# Mutating a minibinder against HPr

The target was the phosphocarrier protein HPr from Bacillales.

Target sequence: MVEKIYTITSGSGLHTRPSTLLVNTITSFTSEVFIEYKNKQINLKSIIGVMSLGIPEGAKVKVTAEGYDSVQVIESIDMVMQQEGLGVW

Starting binder sequence: SIRRREYERIKRGLREASPEDIRDFLRNMRRTGQLDDPDLREVLIEVLREFPRSGAAREIRRFLRILQ

Folding the sequences together gives this model.
């Protein structure tokens, strides 16, 4: 299990496009991947689930990856967070 | 277009999501003004048209009834 906390810096929070980018980045990994905001956890591979959380700019979110490729999941999230300006850690 | 591809992913996601997640999604889209986007509206219409007996369609109809 690997986990990491991000602060969302995207000006609209995790709206449609940032959410799609994040989900697309990790959907092919075999690990189970979850995102938690305000103590509500959802499957990060679910675009509707992610958008249902209503994650705003400035939010702190915890990502958890469980499985064989869990380190690679977190590394890929780091890259998209940095490259697309979605969040910092 | 990348935008159409994004909305196709949302349409597929709506078919798989729980009723609770769909309700929260719709509420958040309204609250944040994303329902003003005609492409997102089109996705909702497409679900109603293409999958009228789905759980997503039922939640969308319930949501639209509340707005009236």
């Amino acid at each position: 299990m690997v986990e990491k906390i991000y602060t969302i810096t995207s000006g609209s929070g995790l709206h449609t496009r940032p959410s799609t980018l994040l989900v697309n980045t990790i959907t092919s990994f075999t690990s189970e991947v979850f995102i938690e905001y305000k103590n509500k956890q959802i499957n990060l591979k679910s675009i509707i689930g992610v958008m249902s959380l209503g994650i705003p700019e400035g939010a702190k979110v915890k990502v958890t990856a469980e499985g064989y490729d869990s380190v690679q999941v977190i590394e890929s999230i780091d890259m998209v967070m940095q490259q697309e300006g979605l969040g910092v850690w | 277009s990348i935008r159409r591809r994004e909305y196709e992913r949302i349409k597929r996601g709506l078919r798989e999501a729980s009723p609770e997640d769909i309700r929260d999604f719709l509420r958040n889209m309204r609250r944040t003004g994303q329902l003003d986007d005609p492409d997102l509206r089109e996705v909702l219409i497409e679900v109603l048209r293409e999958f009228p007996r789905s759980g997503a369609a039922r939640e969308i109809r319930r949501f639209l009834r509340i707005l009236q």

All structures here were modelled, so every effect on binding is a prediction rather than a measurement.

## R9L

Arg9, on the binder's first helix, hydrogen-bonded to HPr Asn24 and lay against Ile47. When R9L was introduced, the predicted complex was tighter, and this mutant became the incumbent. Leucine gave up the hydrogen bond but nestled among HPr Thr20, Val23 and Ile47, a largely nonpolar patch that probably suited it better. Binder Glu6 also gained a hydrogen bond to HPr Thr20.

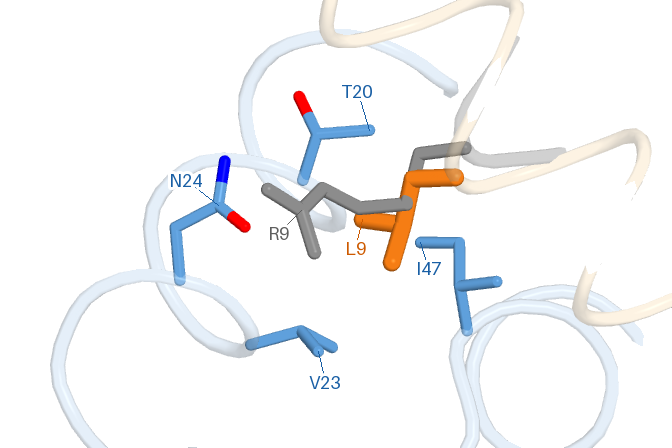
R9L, with the old side chain gray, the new one orange, and HPr Thr20, Val23, Asn24 and Ile47 blue. Here and below, any dashes link polar atoms that lie close in one sampled model; the text counts only contacts that most of the models share.

## L9S

Serine replaced the binder's new Leu9 on that patch. The predicted effect was weaker binding, so leucine stayed. Serine only grazed HPr Thr20, Asn24 and Ile47, and binder Glu6 lost its hydrogen bond. The new side chain was presumably too small and polar to cover the patch.

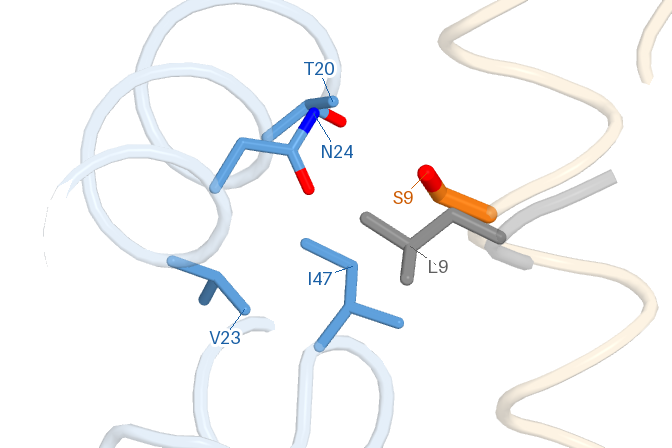
L9S beside HPr Thr20, Val23, Asn24 and Ile47.

## F25H

Phe25, on the binder's second helix, rested on HPr Ile48, Met51 and Ser52. Swapping in histidine was predicted to leave a far weaker binder, and the incumbent stood. No reliable binding mode emerged, but a smaller, polar ring would plausibly match this greasy surface poorly.

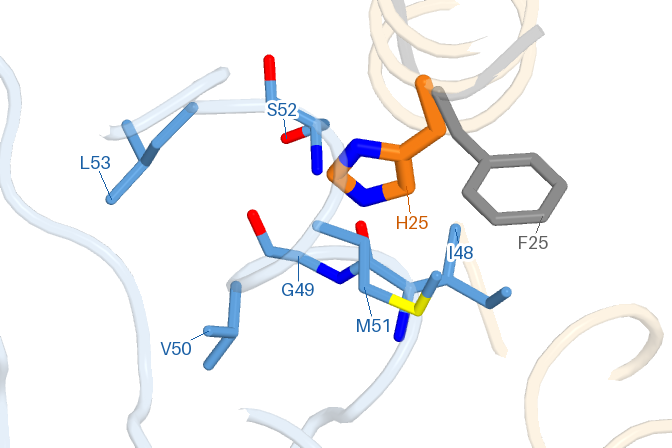
F25H superposed on the incumbent's pose, near HPr Ile48, Met51 and Ser52.

## A17V

Ala17, in the loop after the binder's first helix, touched HPr Ile48. When A17V was introduced, the modelled complex was much weaker, so alanine was retained. Valine still reached Ile48, but binder Asp24 and Phe25 both stopped packing against HPr Ser52. The branched side chain may have nudged the second helix out of place.

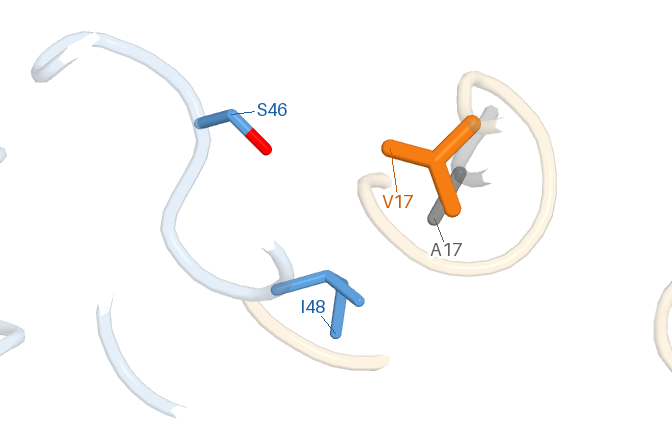
A17V beside HPr Ser46 and Ile48.

## N28H

Asn28, on the binder's second helix, hydrogen-bonded to the backbone of HPr Met51 and Ser52 and touched Gly54. The expected effect of N28H was far weaker binding, and it was dropped. Histidine kept only the Gly54 contact, while binder Gln34 lost its bond to the backbone of HPr Thr16. The ring apparently sacrificed the amide's hydrogen bonds without adding any packing.

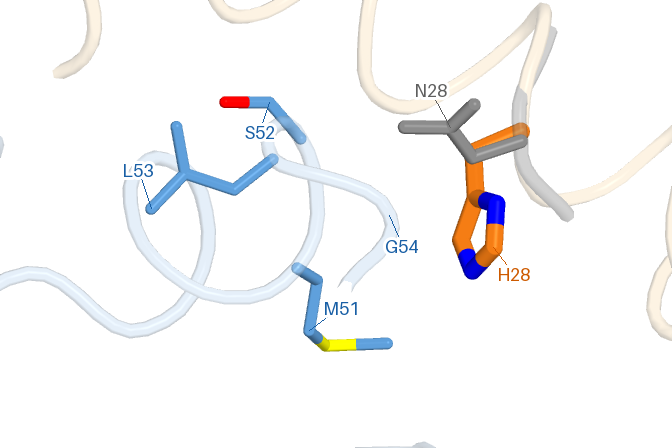
N28H beside HPr Met51, Ser52 and Gly54.

## R3Q, E6A, L9V and F25H

Binder Arg3 sat near the like-charged HPr Arg17, binder Glu6 bonded to HPr Thr20, and binder Leu9 and Phe25 covered their nonpolar patches. Swapping in all four mutations was expected to weaken binding greatly, and none was kept. The mutant could not be placed with confidence. F25H had been damaging alone and might have sufficed, so the others could not be judged.

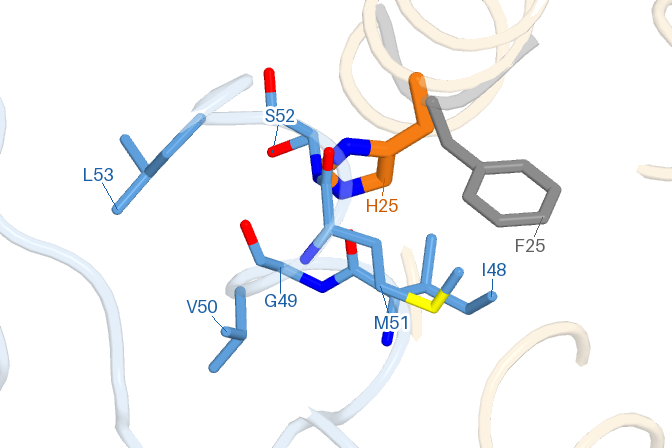
F25H from this mutant, overlaid on the incumbent's pose near HPr Ile48, Met51 and Ser52.

## E6M

Glu6, on the binder's first helix, leaned on HPr Thr20 and hydrogen-bonded to it. When E6M was introduced, predicted binding was about the same, and glutamate stayed. Methionine lay across HPr Thr16 and Thr20. Binder Ile2 also reached HPr Thr20 and Leu21, and binder Arg5 bonded to HPr Asn24. These gains may simply have offset the lost hydrogen bond.

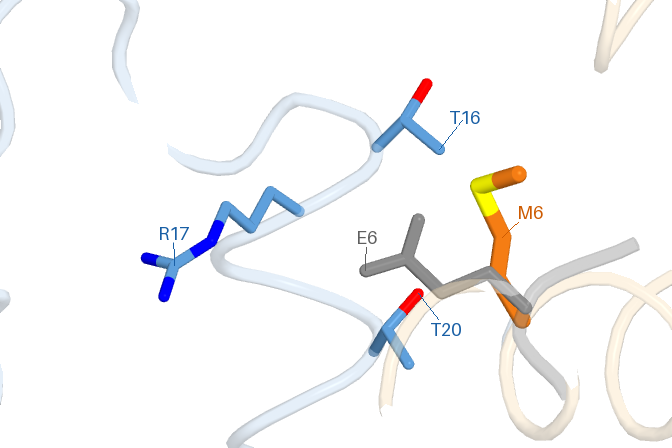
E6M beside HPr Thr16, Arg17 and Thr20.

## Q34E

Gln34, in the loop after the binder's second helix, touched HPr His15 and hydrogen-bonded to both the backbone and side chain of Thr16. The predicted effect of Q34E was stronger binding, making this the new incumbent. Glutamate preserved those contacts, while binder Asp21 gained a salt bridge to HPr Lys40 and contact with Ser52. A carboxylate probably accepted hydrogen bonds better here, near the start of an HPr helix, where exposed backbone amides tend to favor negative charge.

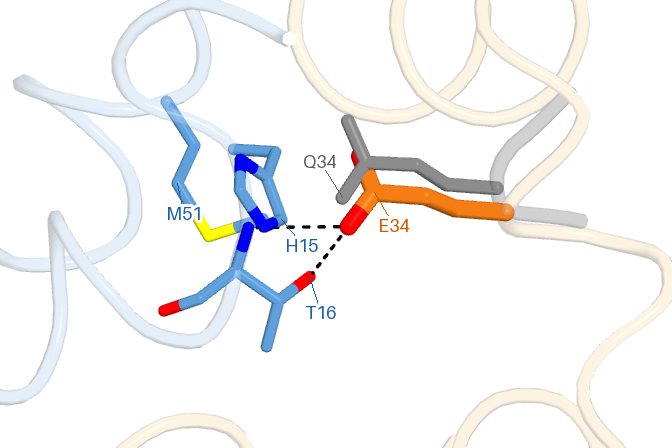
Q34E beside HPr His15, Thr16 and Met51.

## I2D, E6D, D24N and N28F

Binder Ile2 had no lasting target contact, while Glu6 paired with HPr Arg17 and touched Thr20. Binder Asp24 paired with HPr Lys40 and touched Ser52, and binder Asn28 held the backbone of HPr Met51 and Ser52. Swapping in the four mutations gave a stronger predicted binder, and all were carried forward.

Binder Asp2 and Asp6 both formed salt bridges with HPr Arg17, and Asp6 also bonded to HPr Thr20. The new phenylalanine traded the backbone hydrogen bonds for packing across HPr Leu14, His15, Met51 and Gly54. Binder Ile10 reached HPr Thr16, and binder Arg3 no longer crowded HPr Arg17. Binder Asn24 still touched HPr Ser52, but both salt bridges to Lys40 disappeared. Better charge pairing at Arg17 and aromatic packing plausibly outweighed the losses, although no single mutation could be credited.

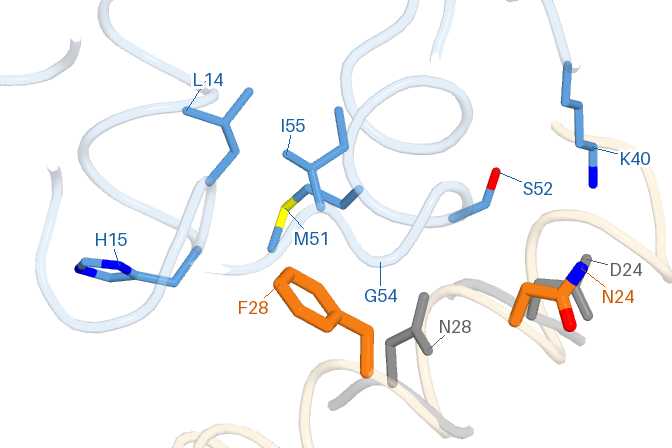
N28F and D24N near HPr Leu14, His15, Lys40, Met51, Ser52 and Gly54.

## D2E, L9F, G13Y and T32N

Binder Asp2 paired with HPr Arg17, and binder Leu9 filled its patch. Gly13, on the binder's first helix, skimmed HPr Ile47 and Ile48, while Thr32, on its second, skimmed HPr Ser12 and His15. When these mutations were introduced, the computed complex was far weaker, and the incumbent remained. There was no dependable pose to interpret, though two large rings a helical turn apart may have overcrowded the interface.

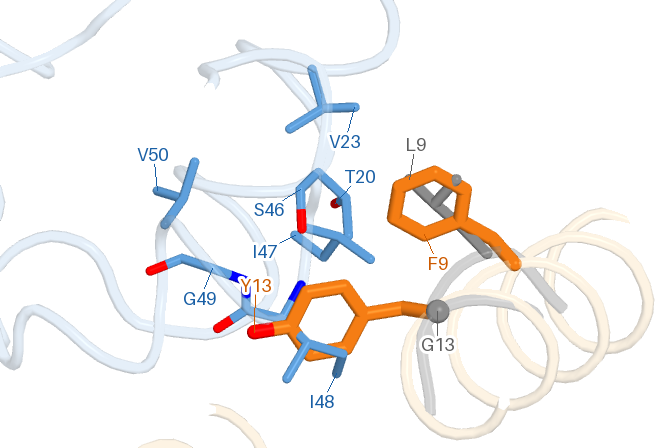
L9F and G13Y superposed on the incumbent's pose, near HPr Thr20, Val23, Ile47 and Ile48.

## E34D

Binder Glu34 lay against HPr His15 and Thr16, bonding to the latter's backbone and side chain. The computed effect of E34D was to leave binding about the same, so glutamate was kept. Aspartate maintained both bonds and added one to His15. Binder Asp2 lost HPr Arg17, binder Asp6 bonded to HPr Asn24, and binder Leu40 replaced Ile10 against HPr Thr16. Either acid seemed able to anchor this loop.

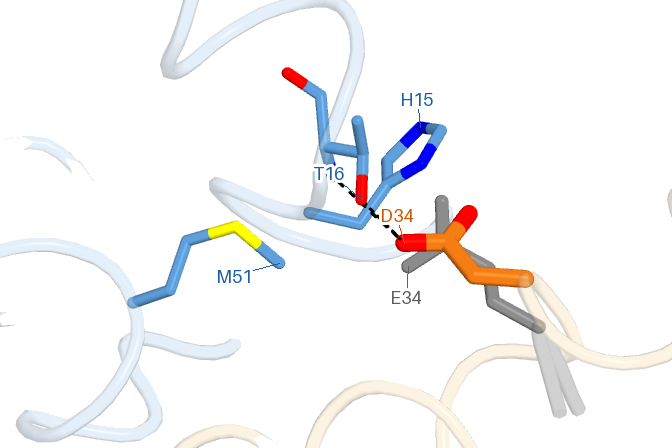
E34D beside HPr His15, Thr16 and Met51.

## I10V, G13E, D21Y and N24L

Binder Ile10 touched HPr Thr16, binder Gly13 brushed HPr Ile47 and Ile48, and binder Asp21 and Asn24 rested on HPr Ser52. Swapping in this set was predicted to leave a much weaker binder, and it was discarded. Yet the new glutamate hydrogen-bonded to HPr Ser46 and the backbone of Ile47 and Ile48. Valine met HPr Ile48, tyrosine reached Ile42 and Ser52, and leucine kept Ser52. Binder Leu9 lost HPr Val23 and binder Glu34 lost its packing against HPr His15, but the contacts did not clearly explain so large a drop.

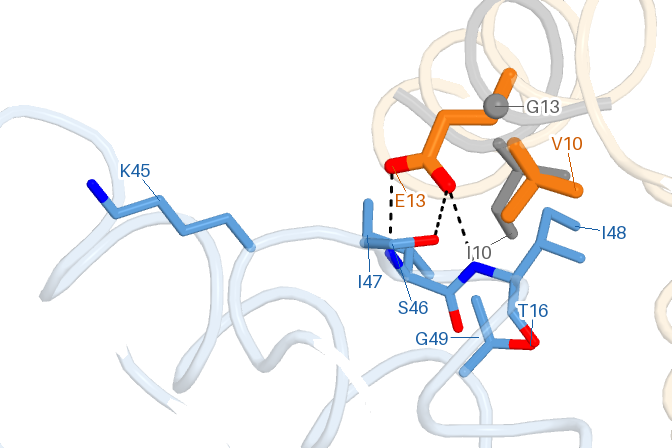
G13E and I10V near HPr Thr16, Ser46, Ile47 and Ile48.

## E20D

Glu20, on the binder's second helix, only just reached HPr Lys40. When E20D was introduced, modelled affinity was essentially unchanged, and the incumbent stayed. Aspartate made no persistent target contact, suggesting that this peripheral position contributed little.

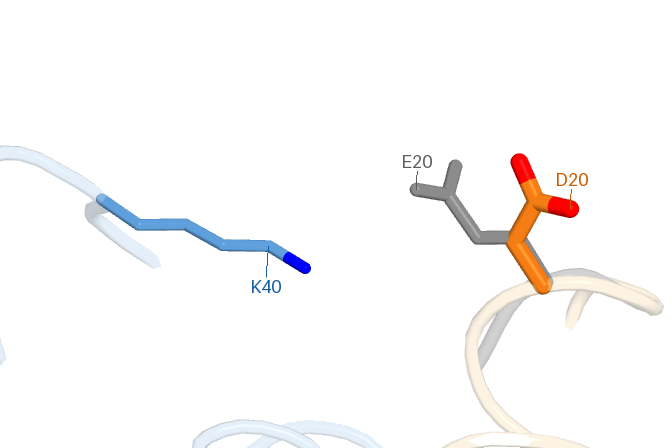
E20D beside HPr Lys40.

## D2T, F28L, R31Y and T32I

Binder Asp2 paired with HPr Arg17, and binder Phe28 covered HPr Leu14, His15, Met51 and Gly54. Further along, binder Arg31 bonded to the backbone of HPr Gly54, and binder Thr32 brushed HPr Ser12 and His15. With all four mutated, the predicted effect was far weaker binding, so none of the mutations was adopted.

Threonine lost the salt bridge, tyrosine found no stable partner, and leucine reached only HPr Ser52 and Gly54, although isoleucine settled against His15. Binder Glu34 also lost its bond to the backbone of HPr Thr16. Any of these losses could have contributed.

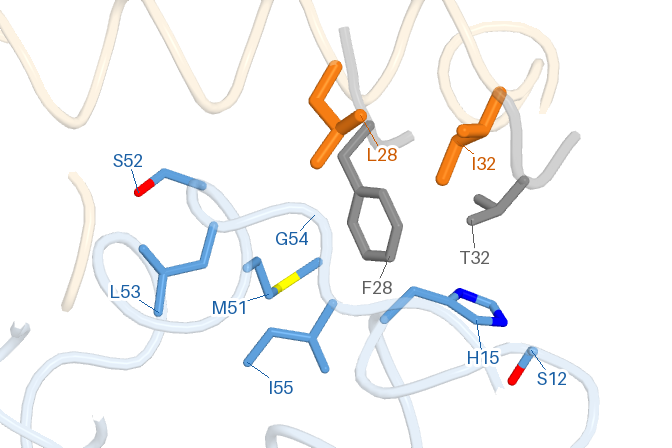
F28L and T32I near HPr Ser12, His15, Met51, Ser52 and Gly54.

## L9P

Binder Leu9 sat against HPr Thr20, Val23 and Ile47. Swapping in proline gave a far weaker predicted binder, and leucine was retained. Proline scarcely reached Ile47, while binder Asp2 lost its salt bridge to HPr Arg17 and binder Asp6 its bond to HPr Thr20. Lacking a backbone amide hydrogen, proline probably distorted the first helix as well as uncovering the patch.

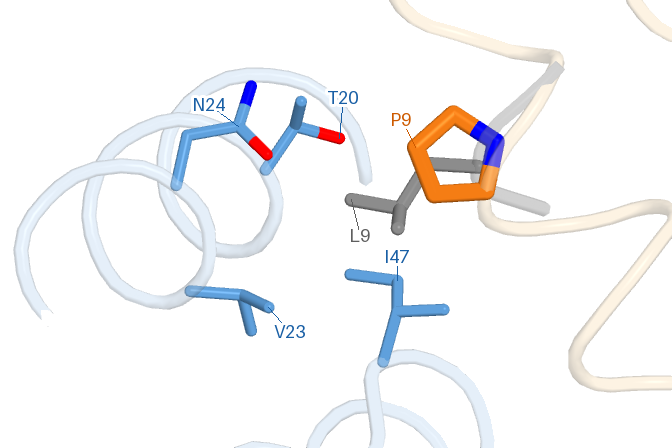
L9P beside HPr Thr20, Val23, Asn24 and Ile47.

## F28L

Binder Phe28 spanned HPr Leu14, His15, Met51 and Gly54. When F28L was introduced alone, the predicted complex was much weaker, and phenylalanine stayed. Leucine held only Gly54. Binder Ile10 and Asp21 lost their packing, and binder Glu34 exchanged its bond to the backbone of HPr Thr16 for one to His15. Like histidine earlier, leucine apparently offered neither asparagine's hydrogen bonds nor phenylalanine's broad nonpolar face.

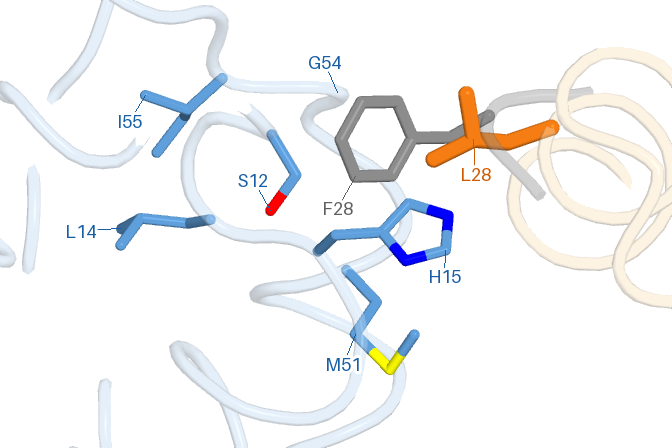
F28L beside HPr Leu14, His15, Met51 and Gly54.

## The final design: I2D, E6D, R9L, D24N, N28F and Q34E

The best design carried these six mutations. Its interface was modelled with confidence, and its predicted binding was far better than the starting binder's.

Final binder sequence: SDRRRDYELIKRGLREASPEDIRNFLRFMRRTGELDDPDLREVLIEVLREFPRSGAAREIRRFLRILQ

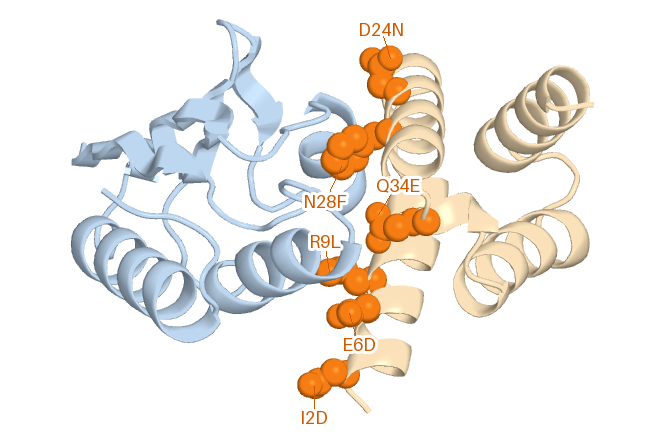
The whole final complex, with HPr pale blue, the binder pale orange, and side chains that differ from the start as orange spheres.

## What HPr wanted from a binder

The predictions favored a nonpolar center: leucine at binder position 9 against HPr Thr20, Val23 and Ile47, phenylalanine at 25 against HPr Ile48 and Met51, and phenylalanine at 28 across HPr Leu14, His15, Met51 and Gly54. Binder Leu14, never varied, and a small Ala17 completed the packing around HPr Ile48.

At the rim, they favored either acid at binder position 34 to hydrogen-bond with HPr Thr16. Aspartates at binder positions 2 and 6 complemented HPr Arg17, although their benefit was never isolated, and methionine had been tolerated at 6.

They disfavored serine, proline or the original arginine at binder position 9, valine at 17, histidine at 25, and histidine or leucine at 28. Keeping binder Gly13 also looked prudent, though larger residues were tried there only alongside other mutations.